User: An aspartate sits beside an arginine in a loop of the target, a DUF7673 domain-containing protein, and an antibody Fv is modelled against it.

Target: MPEDQLKNTLDELFQYQTERPAIRKAGIDALVRLVPVALRDTGQSGVVARFLLGLYNGPAHPFDLTELRRLDVGLFDDFIAVLRLDNTPEQEVHTYLPNGDAIWQELRGNWA

Starting Fv: VH: EVKLHQSGAELVNPGASVKISCKAPGYSPNNILMEWVKQRPGHGLEWIGEIRIKKGEINYNEKFKDKATFTADTSSNTAYMQLSSLTSDDSAVYYCAKSYVLYWGQGTTVTVSS VL: DIELTQSPSSMYASLGERVTITCKASQDVKSTVNWFQQKPGKSPKTLIYHTFLLEDGVPSRFSGSGSGQDYSLIISSLEFEDMGIYYCLQHSALPRTFGGGTKLELK

Predicted complex (target, then binder):
């Protein structure tokens, strides 16, 4: 019993460490896709912008979860990938992008 | 397929005023940054200034502060630029643009008769 | 006012050629540069914004690069429809300012 539990714990730690690089890549790739959508002027741009602002500063920019119903499947999947990345944050969401400060300032000016 | 829609061409006398409109789509951000740009042959593109439609904040290029006046109607997502005391130097195509000059209107040609 | 100096002011290039147009700012514009293409009788069309981001519907042969004071628009393989005048813009400081333009013509 102790040996079985130790082996299971080690397997779980190895699985977590193996999965984290893929989660990071998918989340950053999704974030890179979402930013142009938020900066565009489409029916879904506001939903994406409010999501990105909420990740940046949730207290200042609360996000209405029912807005997820307005997303097409590709954008919804991108939200999930970013949430998996940011659930265990390694750095602030805007710092994954070279122009992140300027981009989020624009999002605040347009949508806050 | 988002389009900024500008009012039509104007033929006006020297010394008169003209008012150009620019309408953004209904799903645009409520605090639209609307900007105005002048183009004449041989003079390239000149940024005239900007207005935040909801908050009413305005920034003029100093070169145009005595020429242009910005107003807006928040309920219709429409910005206006009035050009006053028109001279032949004001004959140009005037564009509206929005979101840090990301989207462009179709342009409004203003011709000041001699 | 921040001056943007575009180079070259005009050029001829062959189909399939890699074309680079530069925009040099008089001070750091913090990668807040847009690039536009204008065809005769038409309004400008945005190609690149925030230095790197490709506008929707713009072919992937267009790209942007740069930082600080030095920025470039790159066409990886010139096509016939790429003829026109190209402008840069900085939106870091007020007033916003445009480059003088680059006229691109086929050989």
């Amino acid at each position: 019993m102790p040996e079985d539990q130790l082996k299971n714990t080690l397997d779980e730690l190895f699985q977590y460490q193996t999965e984290r690089p893929a989660i990071r890549k998918a989340g950053i790739d999704a974030l890179v896709r979402l930013v142009p959508v938020a900066l565009r002027d489409t029916g879904q741009s506001g939903v994406v912008a409010r999501f990105l602002l909420g990740l940046y500063n949730g207290p200042a920019h609360p996000f209405d979860l029912t807005e997820l119903r307005r997303l097409d499947v590709g954008l919804f999947d991108d939200f999930i990938a970013v949430l998996r990345l940011d659930n265990t944050p390694e750095q602030e969401v805007h710092t994954y992008l070279p122009n992140g400060d300027a981009i989020w300032q624009e999002l605040r000016g347009n949508w806050a | 397929e988002v389009k900024l829609h500008q009012s039509g061409a104007e033929l006006v006398n020297p010394g008169a005023s003209v008012k150009i409109s620019c309408k953004a789509p209904g799903y645009s951000p409520n605090n639209i940054l609307m900007e105005w740009v002048k183009q004449r042959p041989g003079h390239g593109l000149e940024w005239i200034g900007e207005i935040r439609i909801k908050k009413g904040e305005i920034n003029y290029n100093e070169k145009f502060k005595d020429k242009a006046t910005f107003t807006a109607d928040t309920s219709s997502n429409t910005a206006y630029m009035q050009l006053s005391s028109l001279t032949s130097d004001d004959s140009a195509v005037y564009y509206c643009a929005k979101s840090y000059v990301l989207y462009w209107g179709q342009g409004t040609t203003v011709t000041v008769s001699s | 006012d921040i001056e943007l100096t575009q180079s070259p002011s005009s050029m001829y290039a062959s189909l399939g050629e890699r074309v680079t147009i530069t925009c040099k700012a008089s001070q750091d514009v913090k990668s807040t540069v847009n690039w536009f293409q204008q065809k005769p009788g038409k309004s400008p069309k945005t190609l690149i914004y925030h230095t790197f981001l490709l506008e929707d519907g713009v072919p992937s042969r267009f790209s942007g690069s740069g930082s600080g004071q030095d920025y470039s628009l790159i066409i990886s393989s010139l096509e016939f429809e790429d003829m026109g005048i190209y402008y840069c813009l900085q939106h870091s400081a007020l007033p916003r300012t445009f480059g003088g333009g680059t006229k691109l013509e086929l050989k």

How should I read the comparisons?

Reply: Nothing here comes from an assay, as both the structures and the effects on binding are computed. Antibody residues are marked HC or LC, for heavy or light chain, and numbered sequentially; unmarked residues are the target's. Each variant is built on the reference, the best design so far.

User: True or false: histidine in place of HC Lys98, with valine in place of LC Leu53, would outperform the starting design.

Reply: False, it is predicted to underperform. In CDR-H3, the lysine forms a salt bridge with Asp41, which the shorter, mostly neutral histidine only grazes. That loss probably outweighs the valine's new packing on Pro36.

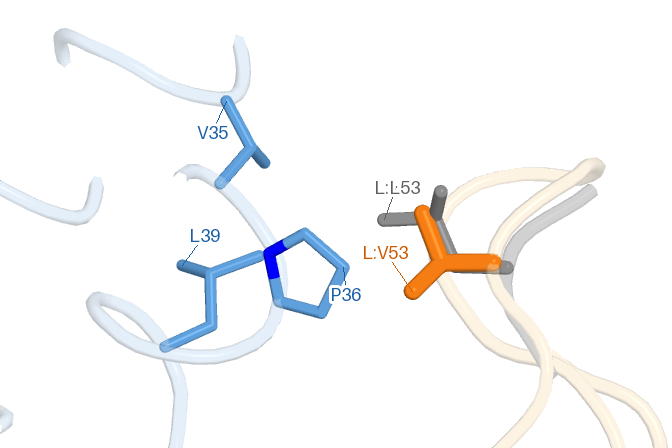
Valine (orange) in place of LC Leu53 (gray), with target Val35, Pro36 and Leu39 (blue). Dashes in these pictures mark polar contacts in a single prediction; the discussion ignores those that don't recur across predictions.

User: Would the antibody bind better or worse with glycine in place of HC Asn30 and leucine in place of LC Ser31?

Reply: Better, by prediction, making this the reference. In CDR-L1, leucine trades a backbone hydrogen bond to Asn99 for packing on Pro98 and Asn99, plausibly suiting proline's nonpolar ring. The CDR-H1 glycine just brushes Asn110 and Trp111, while HC Tyr103 loosens its hold on Asp41. Either substitution could supply the gain.

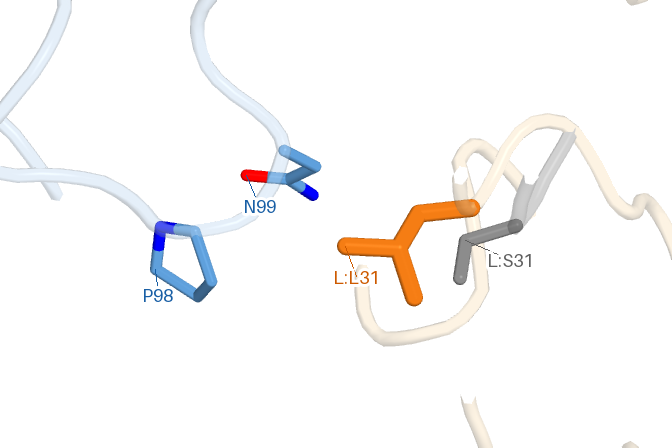
Leucine in place of LC Ser31, with Pro98 and Asn99.

User: How does glycine in place of LC Ser92 change affinity?

Reply: It probably raises it, in the model, so the glycine is kept. Neither residue at this CDR-L3 position steadily touches the target, so contacts don't explain the gain.

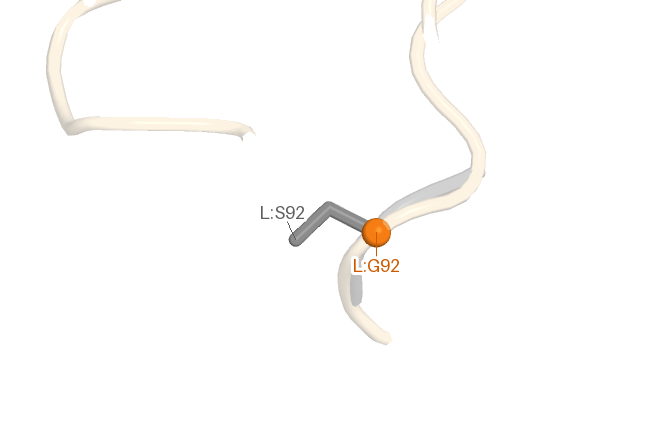
Glycine in place of LC Ser92, with no target residue close enough to draw.

User: True or false: arginine in place of HC Tyr27, with aspartate in place of HC Tyr100, would beat the reference.

Reply: False, it is expected to fall far behind, and no reliable complex emerges. The tyrosines rest against Thr42 and Glu106, respectively. An aspartate near Glu106 might be repelled, though the arginine could also contribute.

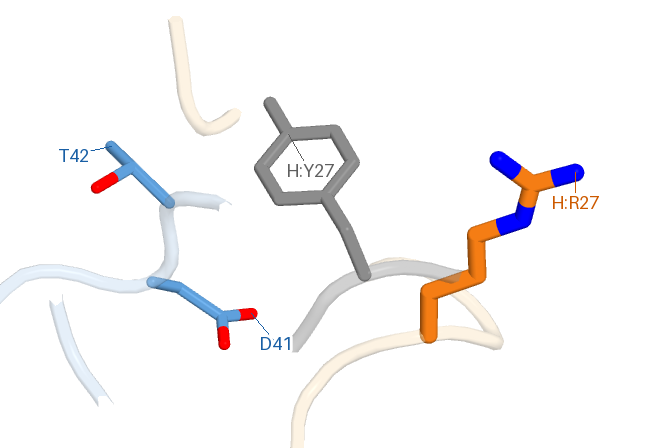
Arginine in place of HC Tyr27, with Asp41 and Thr42.

User: Is binding better or worse with lysine in place of HC Tyr27, methionine in place of HC Leu102 and serine in place of LC Leu31?

Reply: Worse, the prediction says. Lysine gives up the packing on Thr42, methionine loses a light touch on Leu39, and serine no longer covers Pro98. HC Ser28 also loses its hydrogen bond to Asp41, so the cost may be shared.

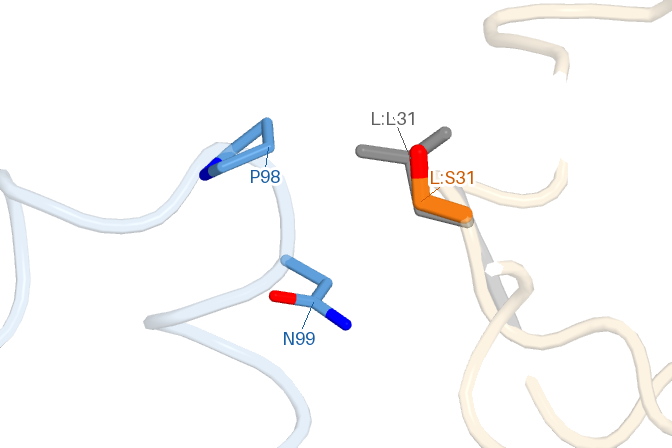
Serine in place of LC Leu31, with Pro98 and Asn99.

User: What do arginine in place of HC Tyr100 and phenylalanine in place of LC Leu53 do to affinity?

Reply: They probably leave predicted affinity about unchanged, and the reference stays. Arginine lies against Glu106 as tyrosine does, without a salt bridge. The CDR-L2 phenylalanine packs on Val32, Val35, Pro36 and Ile103, a nonpolar patch leucine hardly reaches, and LC Asp56 pairs with Arg40. The contacts don't reveal why no gain follows.

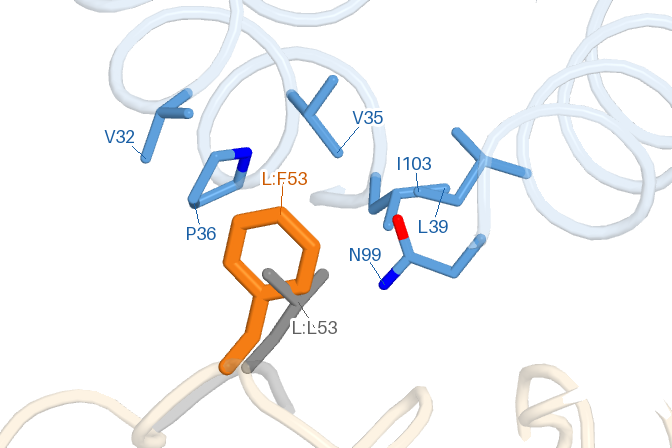
Phenylalanine in place of LC Leu53, with Val35, Pro36, Ile103 and neighbours.

User: True or false: lysine in place of HC Arg52, with arginine in place of both HC Tyr103 and LC Leu31, would outperform the reference.

Reply: False, predicted binding is far weaker, with no dependable pose. In CDR-H2, HC Arg52 hydrogen-bonds to Asn110 and the Gly109 backbone, which lysine may struggle to bridge. The new arginines also bring charge near Arg40 and Pro98, so the cause is unresolved.

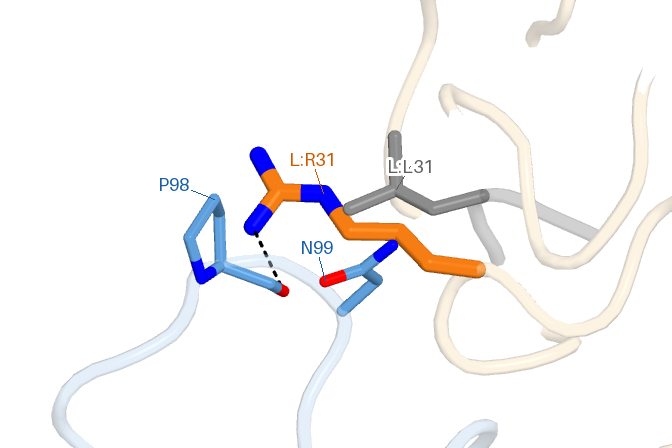
Arginine in place of LC Leu31, with Pro98 and Asn99.

User: Would it bind better or worse with leucine in place of HC Asn31?

Reply: Much worse, according to the model. Asparagine only skims Gly109 and Asn110, whereas leucine packs on Asn110 and forms a backbone hydrogen bond with it. HC Lys55 loses its bond to the Ala112 backbone, but the contacts hardly explain so large a drop. This position may prefer a small polar residue.

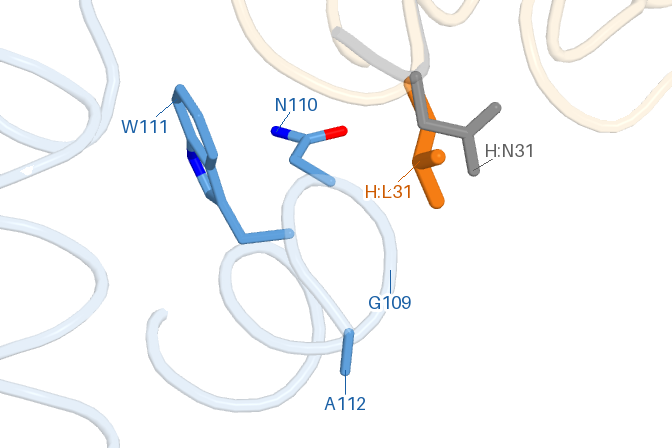
Leucine in place of HC Asn31, with Gly109 to Ala112, the old binder laid onto the new pose.

User: How does affinity respond to phenylalanine in place of HC Gly30, and tyrosine in place of both HC Asn31 and LC His50?

Reply: It is predicted to drop sharply, and the placement becomes uncertain. In CDR-L2, the histidine packs on Ala102 and Ile103 and hydrogen-bonds to Glu106 and, by its backbone, Asn99. Tyrosine may not fit there, or the new CDR-H1 rings may crowd Asn110.

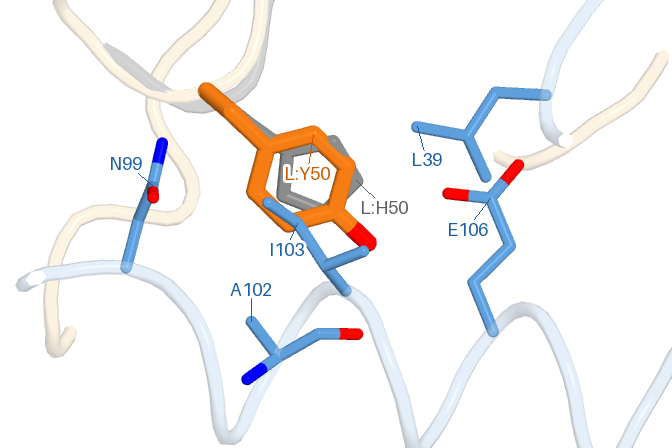
Tyrosine in place of LC His50, with Ala102, Ile103 and Glu106, the variant laid onto the earlier design's pose.

User: True or false: tyrosine in place of HC Ser28, serine in place of LC Tyr49 and arginine in place of LC Leu53 would beat the reference.

Reply: False, the variant is expected to do far worse. The new tyrosine swaps a hydrogen bond to Asp41 for packing on Asp41 and Trp111. The framework serine loses contact with Leu39, and arginine sits close to Arg40, where like charges presumably repel.

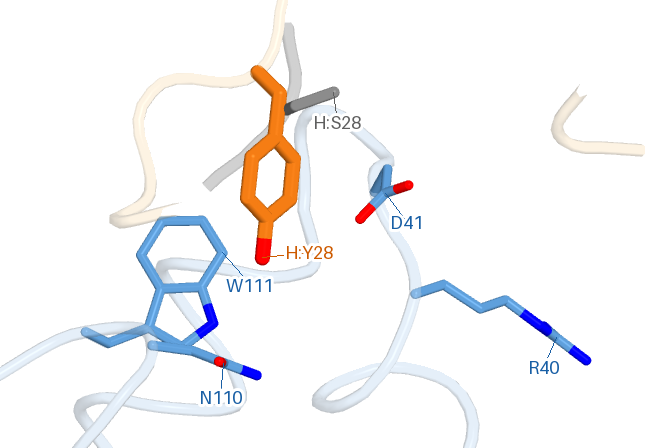
Tyrosine in place of HC Ser28, with Arg40, Asp41, Asn110 and Trp111.

User: Is binding better or worse with asparagine in place of HC Tyr100, arginine in place of HC Leu102 and phenylalanine in place of LC Leu53?

Reply: Better, as modelled, and this becomes the reference. Asparagine hydrogen-bonds to Glu106, where tyrosine only packs, and arginine bonds to the backbone of Leu39, which leucine merely brushes. Phenylalanine covers Val35, Pro36 and Ile103, and LC Asp56 pairs with Arg40. Since the earlier phenylalanine variant only ties, the CDR-H3 bonds may matter, though no substitution is isolated.

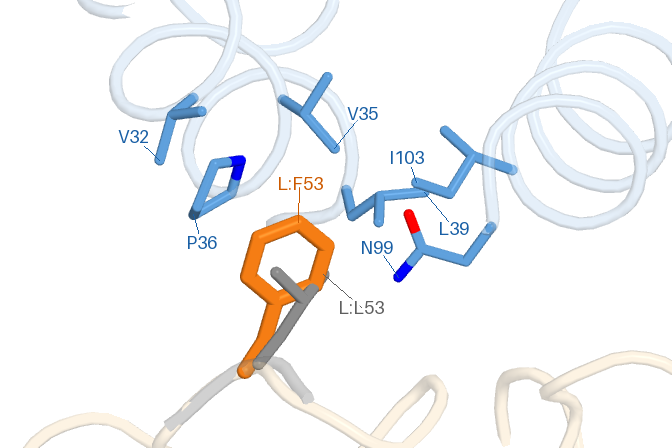
Phenylalanine in place of LC Leu53, with Val35, Pro36, Leu39 and Ile103.

User: How do histidine in place of HC Gly30, lysine in place of LC Leu31 and isoleucine in place of LC Thr32 change affinity?

Reply: They lower it greatly, by prediction. Yet histidine gains a hydrogen bond to Asp41, lysine retains the packing on Pro98 and Asn99, and isoleucine settles against Ala102. HC Pro29 leaves Asp41, hinting at a disturbed CDR-H1, but the contacts explain little.

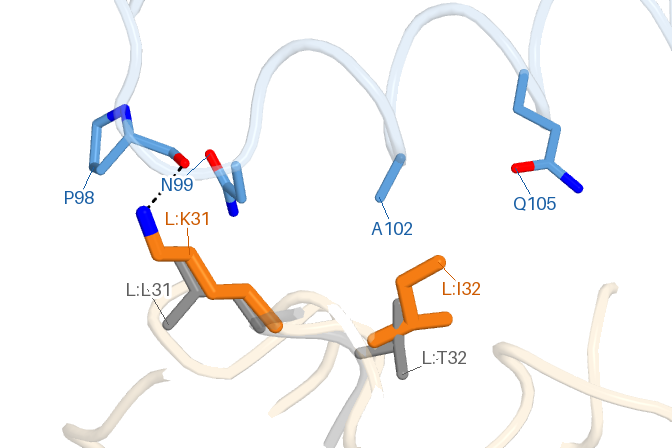
Lysine in place of LC Leu31 and isoleucine in place of LC Thr32, with Pro98, Asn99 and Ala102.

User: True or false: serine in place of both HC Asn100 and LC Leu31 would outperform the reference.

Reply: False, it should underperform in the model. The HC serine preserves the hydrogen bond to Glu106, but the LC serine again gives up Pro98, a plausible cause. HC Lys55 also loses its bond to Ala112.

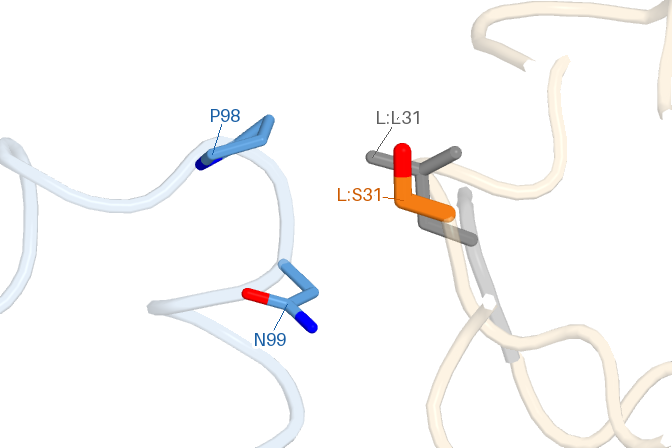
Serine in place of LC Leu31, with Pro98 and Asn99.

User: Would it bind better or worse with arginine in place of HC Gly30, aspartate in place of LC His50 and tyrosine in place of LC Asp56?

Reply: Far worse, in the prediction. Arginine gains a salt bridge with Asp41, but tyrosine loses the one with Arg40. Aspartate abandons histidine's packing and places negative charge beside Glu106, probably turning a bonding partner into a repellent one.

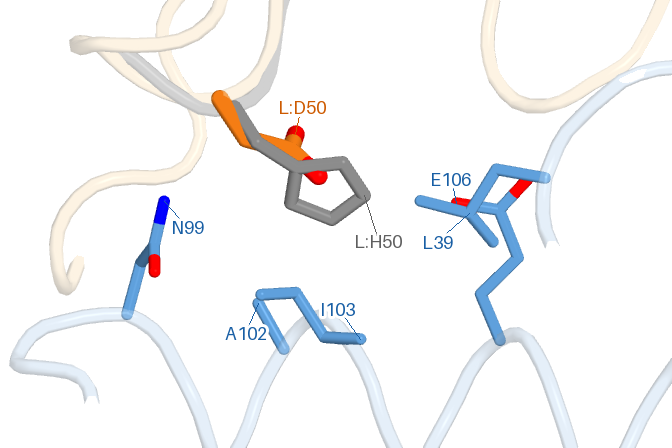
Aspartate in place of LC His50, with Asn99, Ala102, Ile103 and Glu106.

User: What happens to affinity with aspartate in place of HC Lys98, glycine in place of LC Phe53 and proline in place of LC Asp56?

Reply: It is expected to fall steeply. The salt bridges to Asp41 and Arg40 disappear, and glycine has no side chain to cover Val35, Pro36 and Ile103. Each loss could contribute.

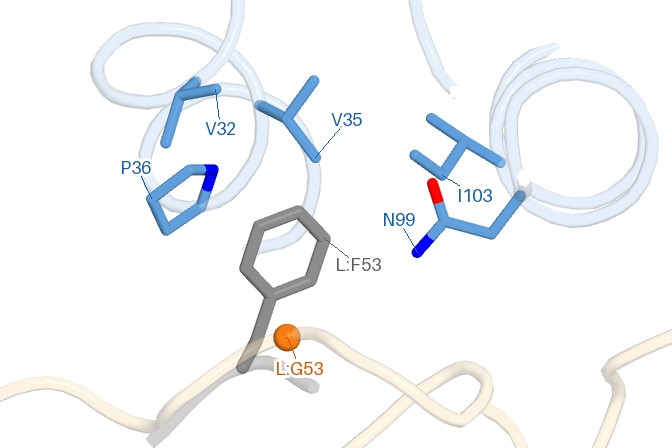
Glycine in place of LC Phe53, with Val35, Pro36 and Ile103.

User: Which design comes out best overall?

Reply: The one carrying HC Gly30, HC Asn100, HC Arg102, LC Leu31, LC Phe53 and LC Gly92. It is predicted to bind far better than the start, with a confidently modelled interface.

Final Fv: VH: EVKLHQSGAELVNPGASVKISCKAPGYSPGNILMEWVKQRPGHGLEWIGEIRIKKGEINYNEKFKDKATFTADTSSNTAYMQLSSLTSDDSAVYYCAKSNVRYWGQGTTVTVSS VL: DIELTQSPSSMYASLGERVTITCKASQDVKLTVNWFQQKPGKSPKTLIYHTFFLEDGVPSRFSGSGSGQDYSLIISSLEFEDMGIYYCLQHGALPRTFGGGTKLELK

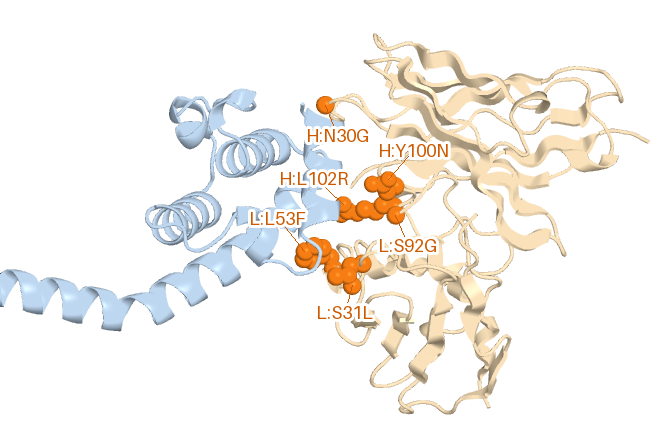
The final complex, with the target pale blue, the antibody pale orange and the changed side chains as orange spheres.

User: What does this target want from a binder?

Reply: The predictions favor opposite charges at the target's loop, with HC Lys98 meeting Asp41 and LC Asp56 meeting Arg40. They favor hydrogen bonding from LC His50 and HC Asn100 to Glu106, from HC Arg102 to the Leu39 backbone, and from HC Arg52 to Gly109 and Asn110. Nonpolar side chains suit Pro98, covered by LC Leu31, and the Val35, Pro36 and Ile103 patch, covered by LC Phe53.

They disfavor acids near Glu106, positive charge at LC 53 beside Arg40, and bulky residues at HC 30 and 31, even when these add contacts. Most of these preferences are inferred from combined substitutions, so each remains tentative.